# Mutating a nanobody against a DUF1971 domain

The target is a DUF1971 domain-containing protein from Sphingomonadales: MTEPYKSTPEFDQDSLPDALRKAHSTKEGVWGLLVVGKGAVRLVFHEPRREVSVRPGQPAVIPPQAVHHVETDGPMLMHVEFHTHDPSSAAG

The starting nanobody, numbered sequentially rather than by an antibody scheme: EVQLVESGGGLVQAGGSLRLSCAASGFTVDDYQMTWYRQAPGKEREWVAAILYGGITAYADSVKGRFTISRDNSKNTVYLQMNSLKPEDTAVYYCNVFDIDDHGRVTEYWGQGTQVTVSS

Computed backbone of the complex, before any changes:
């Protein structure tokens, strides 16, 4: 896993901003990595529509400009890391 | 200073059209994701439409095919074209932008809203 150039604070099911619960994306050239510390979240990509259950130890890659949102179902802890290249292509 | 100012609301009969404008200052609309929300009396604020990076648009199911979000970078303005209006579209419409800063913090900015009233 390469090092991100920035990361969000940790969010729980109450502090996750509404902006991330609705359709959004990253900029061109910017990869997101959704990291779950506790519980699970559902990462929903819009086109084509698919869902990923994200759990501890199983971070999910968000490709540049992919439209997505996050859904929660109960207690969880998560954060998002930002990278300038595909974080899954490195040792992690 | 970030400011968002909505305009273009009013009273219109069902089946009619309105175009809302969101004039932005303090940032460039093309550099951010811009969103329209609405709130009817006694209801929670409802997400309506967004224009994302690369000009990609997204819509709530209740407005698909009737509403179109767009932007004009030369005027630093985002629009919501609302066609085939229904009484249930009656609400205050708000423009919104969010930012993720260098420390990863999410900050949202809201306009004061513009009233849309659709009579039957």
């Amino acid at each position: 896993m390469t090092e991100p150039y920035k990361s969000t604070p940790e969010f729980d099911q109450d502090s996750l901003p509404d902006a991330l619960r609705k359709a959004h994306s990253t900029k061109e050239g910017v990869w997101g990595l959704l990291v779950v510390g506790k519980g699970a979240v559902r990462l929903v990509f819009h086109e084509p529509r698919r869902e990923v259950s994200v759990r501890p130890g199983q971070p999910a890659v968000i490709p540049p400009q992919a439209v997505h949102h996050v859904e929660t179902d109960g207690p969880m802890l998560m954060h998002v890391e930002f990278h300038t290249h595909d974080p899954s292509s490195a040792a992690g | 200073e970030v400011q968002l100012v909505e305009s273009g609301g009013g009273l219109v009969q069902a089946g009619g059209s309105l175009r809302l404008s969101c004039a932005a200052s303090g940032f460039t609309v093309d550099d951010y994701q811009m969103t329209w929300y609405r709130q009817a009396p006694g209801k929670e604020r409802e997400w309506v439409a967004a224009i994302l990076y690369g000009g990609i648009t997204a819509y709530a199911d209740s407005v698909k095919g009737r509403f179109t979000i767009s932007r004009d970078n030369s005027k630093n303005t985002v629009y919501l074209q609302m066609n085939s209006l229904k009484p249930e579209d009656t609400a205050v419409y708000y423009c919104n932008v969010f930012d993720i800063d260098d420390h990863g913090r999410v900050t949202e900015y809201w306009g004061q809203g513009t009233q849309v009233t659709v009579s039957s």

All structures and effects described here come from computation, not from experiment.

## CDR3 and the target's N-terminal region

In the binder's CDR3, F98 rests against target A19 and H24, while H103 and G104 graze target S7 to P9. Does F98W+H103R+G104Y make a better or a worse binder? A worse one, by prediction, so the starting design remains the baseline, the best so far. W98 meets target P17 instead, R103 and Y104 stay marginal, and binder I100 and D101 lose their backbone hydrogen bonds to target K6. The added bulk may displace the loop, but no one mutation can be blamed.

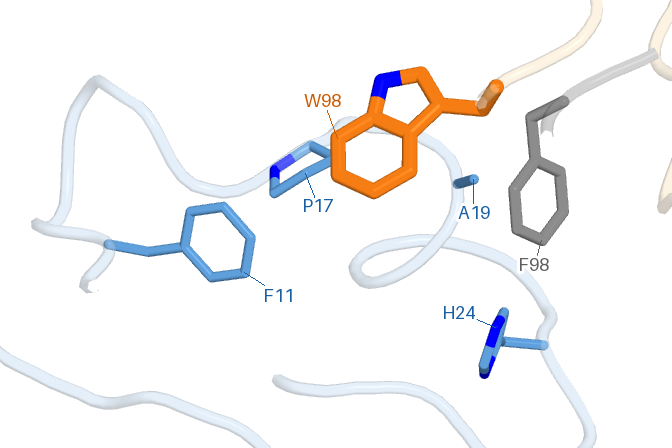
F98W beside target F11, P17, A19 and H24, with the old side chain gray, the new one orange and target residues blue. These views use one predicted model apiece and draw its polar contacts as dashes; the text counts only contacts that most of the models share.

Binder D101 bonds through its backbone to target K6, and F98 touches target A19 and H24. Does F98Y+D101A improve affinity? No, predicted affinity drops sharply. Y98 lies on target P17 and A19, and A101 touches target F82 without the K6 bond. Binder W47 also loses target A23, and V106 loses target P17, suggesting a disturbance beyond the mutated sites.

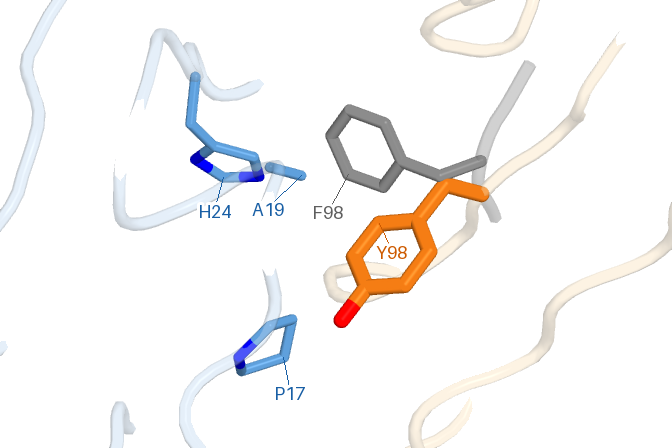
F98Y with target P17, A19 and H24.

Further along CDR3, V106 sits against target P17. Would swapping the baseline for the V106P variant improve our hit? Yes, a predicted improvement, and it becomes the baseline. P106 contacts target P9, F11 and P17. Binder F98 also reaches P17, and Q33 trades packing on target H24 for a hydrogen bond. Proline's nonpolar ring probably suits this cluster of rings, and it may stiffen the loop too.

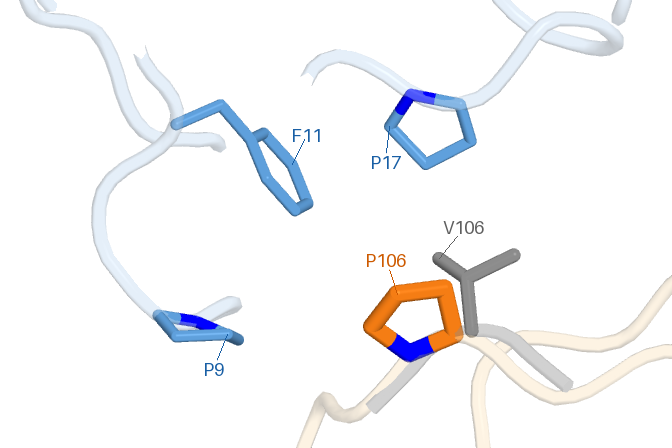
V106P with target P9, F11 and P17.

## Across the three loops

In CDR2, Y53 leans on target K27, while G104 in CDR3 skims target K6 to P9. Is Y53S+G104Q a gain or a loss for binding? Seemingly a loss, as modelled. S53 hardly reaches the target, and Q104 has no lasting contact. Binder D99 gains a salt bridge to target K27, but D101 loses its bond to target K6 and P106 leaves target P9. Removing the aromatic ring or replacing the glycine could each be costly.

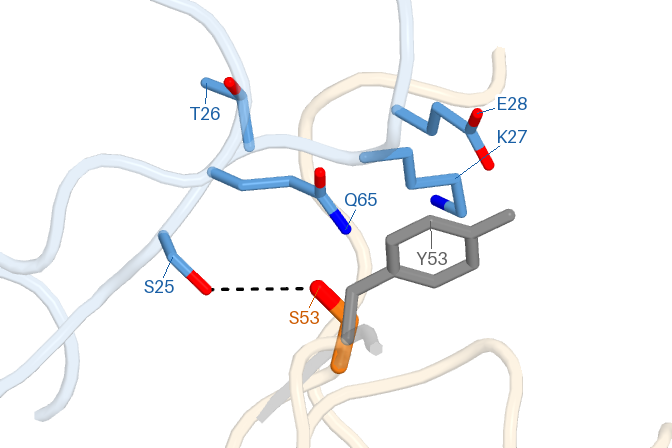
Y53S with target S25, T26, K27, E28 and Q65.

Binder G104 only brushes target K6 to P9. Does G104T alone give a better or a worse binder? A far worse one is predicted. T104 just grazes target P9, and framework Y37 loses a hydrogen bond to target D18. With so little direct contact, the likely cause is loop shape: glycine permits backbone angles that other residues resist.

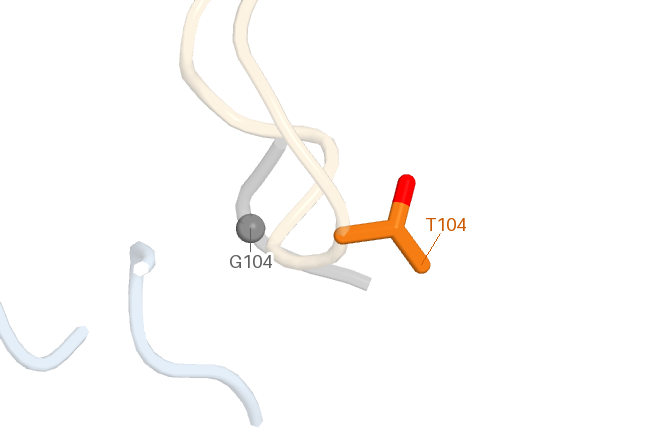
G104T, with the old binder laid onto the new pose and no target residue close enough to draw.

In CDR1, Q33 hydrogen-bonds to target H24 and the backbone of A23, while P106 covers target P9, F11 and P17. Does Q33H+P106V raise affinity? No, computed affinity falls steeply. H33 touches H24 but makes neither bond, V106 contacts target T8 in place of P9, and binder D101 loses its bond to target K6. Undoing the proline probably explains part of the drop, and the lost bonds may add to it.

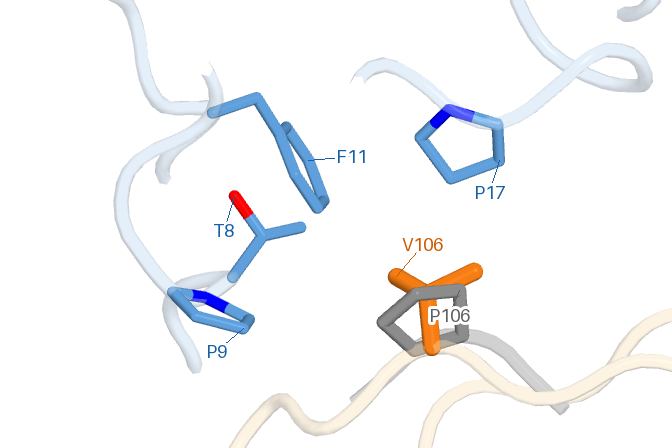
P106V with target T8, P9, F11 and P17.

Binder Y53 rests on target K27, G54 grazes target Q65, and D102 grazes target K6. Would Y53L+G54L+D102L improve on the baseline? No, the prediction is a major setback. The variant has no reliable docked position, so its contacts cannot be read. Losing the tyrosine or the glycine might unsettle CDR2, but the three effects cannot be separated.

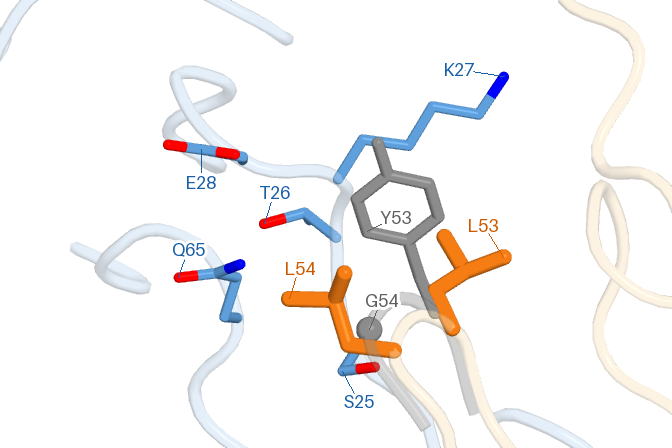
Y53L and G54L with target S25, T26, K27, E28 and Q65.

I56 in CDR2 lies against target V67, and D102 in CDR3 is just within reach of target K6. Is I56R+D102Y a gain or a loss? A predicted gain, and both mutations enter the baseline. R56 still touches V67, as arginine's long aliphatic stem allows, and Y102 still only grazes K6. These nearly unchanged contacts do not explain the gain.

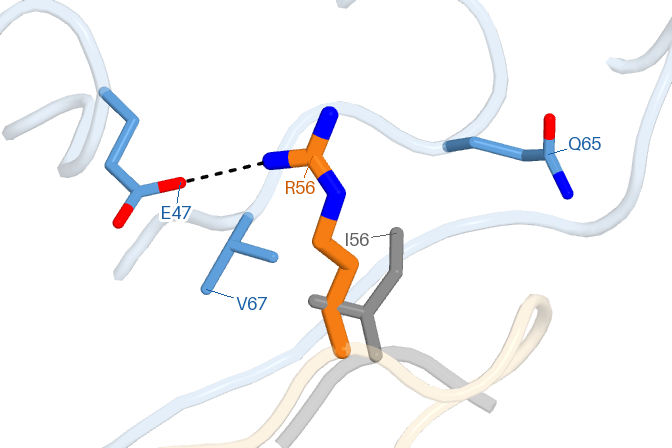
I56R with target E47, Q65 and V67.

## CDR1 and the middle of CDR3

Binder Q33 now bonds to the backbone of target A23 and lies against target H24. Does Q33E make the binder better or worse? Much worse, by prediction. E33 hydrogen-bonds to target H24 and S25, including the S25 backbone, but the binder shifts on the target. Binder F98 loses H24, and I100 loses both target F82 and its bond to target K6. The new local bonds appear to come at the expense of CDR3's fit.

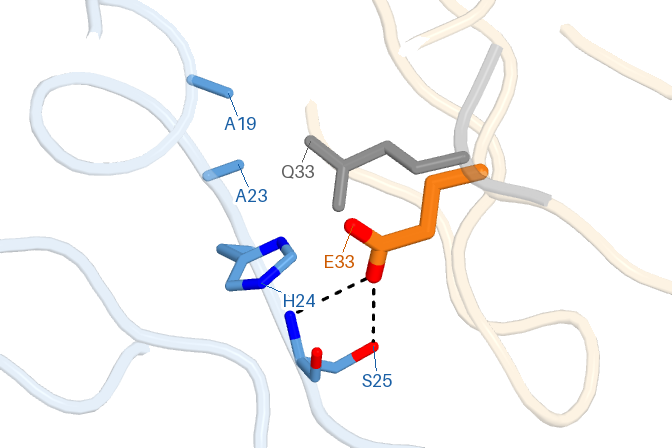
Q33E with target A19, A23, H24 and S25.

Binder Y102 makes only glancing contact with target K6. Does Y102E improve affinity? No, predicted affinity is steady, and the baseline keeps Y102. E102 is just as peripheral. A negative charge near a lysine may look attractive, but no salt bridge appears.

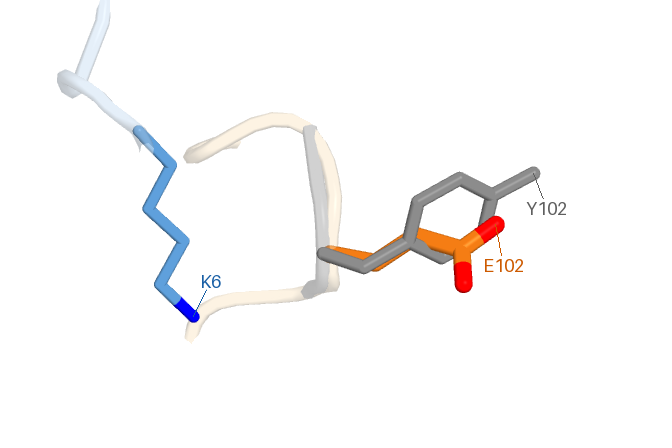
Y102E with target K6.

Binder Q33 engages target A23 and H24, D99 has no stable target contact, and Y102 grazes target K6. Would Q33E+D99Y+Y102E improve our hit? Yes, a computed improvement, and all three mutations carry forward. E33 lies against target H24 and S25 and bonds to both the side chain and backbone of S25. Binder F98 trades H24 for target L20, Y37 loses its bond to target D18, and E102 remains marginal.

Alone, Q33E fares badly and Y102E is neutral, which suggests that D99Y changes the context, although Y99 has no stable target contact either. Removing a negative charge may help the binder accommodate E33, but D99Y is not tested alone.

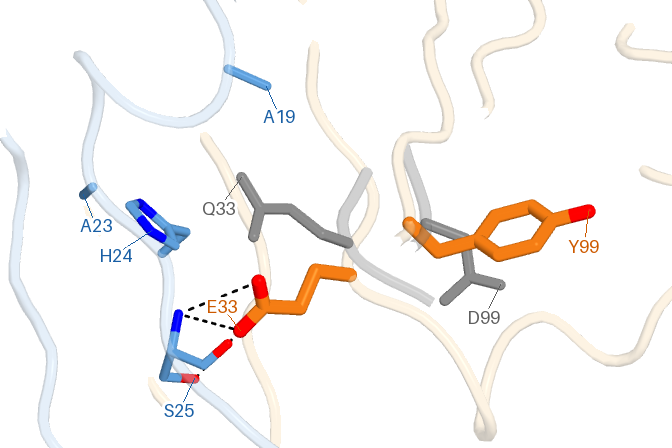
Q33E and D99Y with target A19, A23, H24 and S25.

## CDR2 and the nonpolar contacts of CDR3

In this baseline, binder R56 only skims target Q65 and V67. Is R56T a gain or a loss? Seemingly neither: the prediction is a wash, and R56 stays. T56 brushes V67 alone, so arginine's length and charge appear dispensable here.

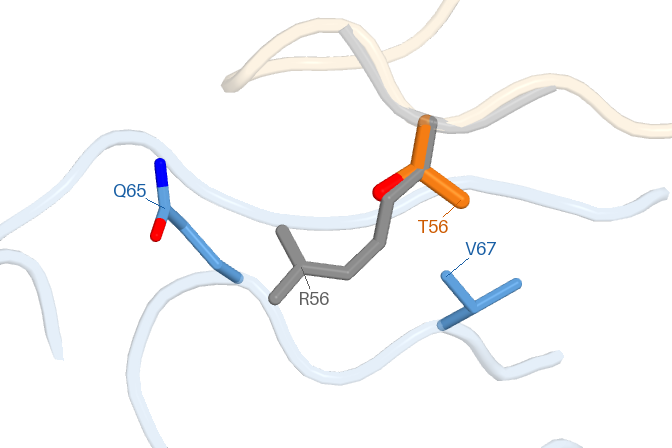
R56T with target Q65 and V67.

Binder F98 now nestles against target P17, A19 and L20. Does F98L yield a better or a worse binder? A much worse one, as computed. L98 keeps A19 and L20 but misses P17, and binder I100 loses target T8. A new bond from R56 to the backbone of target Q65 does not compensate. Leucine is hydrophobic too, so phenylalanine's reach and flat shape probably matter.

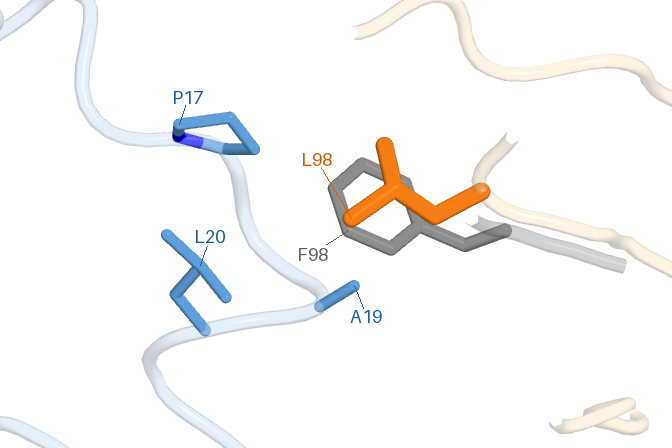
F98L with target P17, A19 and L20.

In CDR2, L52 contacts target A23, H24 and V67, and R56 skims target Q65 and V67; P106 covers target P9, F11 and P17. Does L52S+R56L+P106Y strengthen binding? No, predicted affinity drops a long way, and no dependable binding position emerges. Since position 56 tolerates other changes, the likelier causes are a small polar residue at 52 and a bulky one at 106.

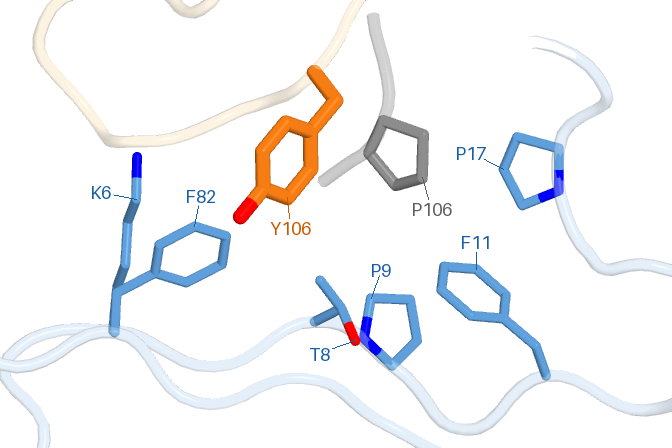
P106Y, laid onto the earlier design's pose, with target K6, T8, P9, F11, P17 and F82.

Binder R56 sits at the fringe of target Q65 and V67. Would R56I, a return to the starting residue, improve on the baseline? No, it is predicted to be a lateral change, and R56 is kept. I56 sits more firmly on V67 without a clear benefit, again suggesting a tolerant position.

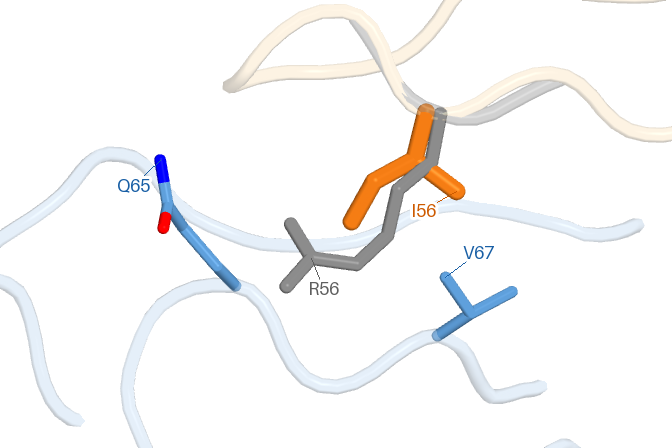
R56I with target Q65 and V67.

Binder G54 grazes target Q65, and P106 lies across target P9, F11 and P17. Is G54D+P106A a gain or a loss? A large loss in the model. D54 stays marginal, A106 keeps only F11, and binder L52 comes away from target A23 and H24. Binder D31 and R56 gain hydrogen bonds to target K27 and Q65, respectively. Alanine seems too small to span the cluster, though G54D may also distort CDR2.

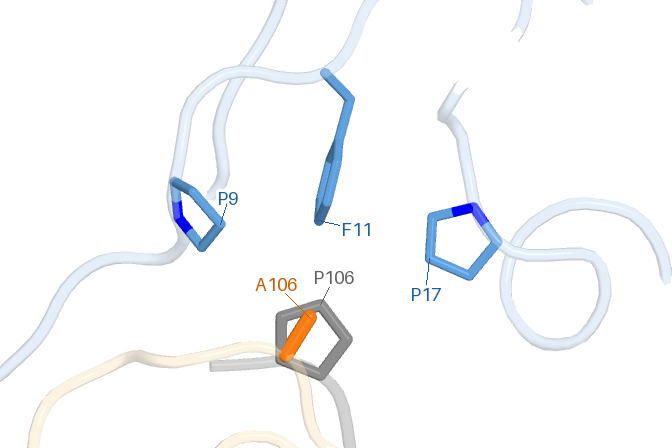
P106A with target P9, F11 and P17.

Binder L52 touches target A23, H24 and V67, Y53 lies along target S25 to K27, and G104 skims target K6 to P9. Is L52V+Y53F+G104Q a better or a worse binder? Far worse, by prediction. F53 keeps the tyrosine's contacts and adds a backbone bond to S25, and Q104 bonds to the backbone of target S7. But V52 touches only S25, and binder F98, I100 and D101 lose their holds on target L20, F82 and K6, respectively. The extra hydrogen bonds apparently cannot offset the shorter side chain at 52 and the disturbed CDR3.

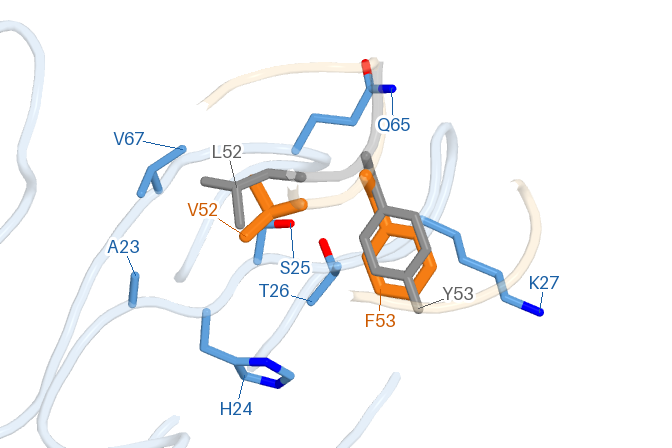
L52V and Y53F with target A23, H24, S25, T26, K27, Q65 and V67.

Binder D101 holds target K6 by a backbone hydrogen bond, and P106 meets target P9, F11 and P17. Does D101Y+P106Y improve affinity? No, modelled affinity falls sharply. Y101 merely brushes target K6 and S7, Y106 misses F11, and binder F98 loses target L20. Binder E33 and Y53 gain hydrogen bonds, but the two large rings probably keep CDR3 from seating closely.

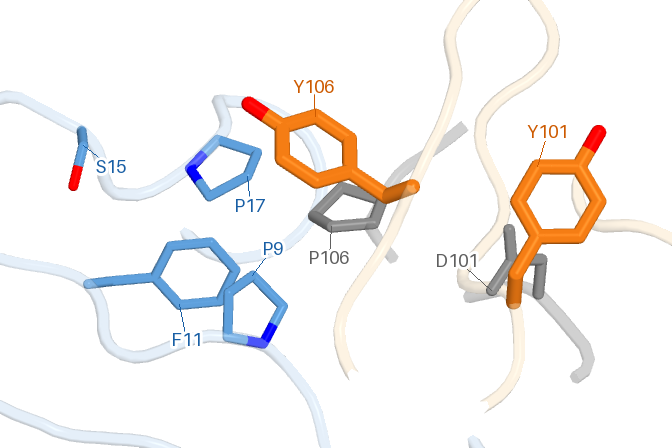
D101Y and P106Y with target P9, F11, S15 and P17.

## The whole interface

The best design carries Q33E+I56R+D99Y+D102E+V106P. It is predicted to bind far better than the start, with a confidently modelled interface.

Its sequence is: EVQLVESGGGLVQAGGSLRLSCAASGFTVDDYEMTWYRQAPGKEREWVAAILYGGRTAYADSVKGRFTISRDNSKNTVYLQMNSLKPEDTAVYYCNVFYIDEHGRPTEYWGQGTQVTVSS

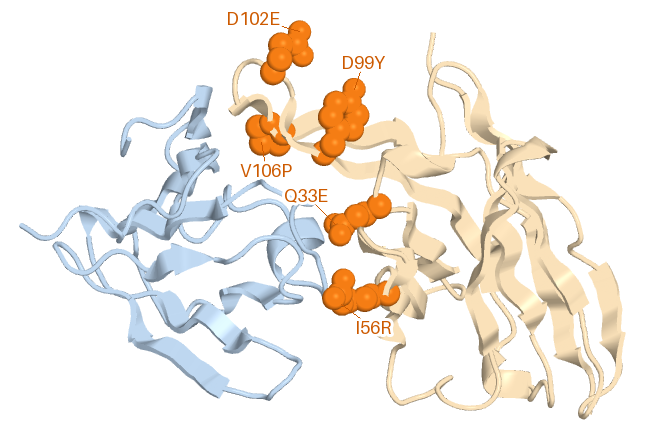
The final complex, with the target pale blue, the binder pale orange and side chains that differ from the start as orange spheres.

The predictions favor a CDR3 that fits the target's nonpolar surface closely: proline at 106 against target P9, F11 and P17, and phenylalanine at 98 against target P17, A19 and L20. Binder I100 rests on target T8 and F82, and the backbones of I100 and D101 bond to target K6. Glycine is preferred at 104, probably for loop shape.

Around target K22 to K27, they favor keeping framework W47 on K22 and A23, leucine at 52 on A23, H24 and V67, and an aromatic ring at 53 along S25 to K27, although none of these is mutated alone. Position 33 suits a hydrogen-bonding side chain: glutamine, or glutamate when accompanied by Y99 and E102. Binder positions 56 and 102 tolerate varied chemistry.

The predictions argue against resizing 98 or 106, shortening 52, replacing G104 and probably G54, and accepting new hydrogen bonds that cost CDR3 its packing or its backbone bonds to target K6.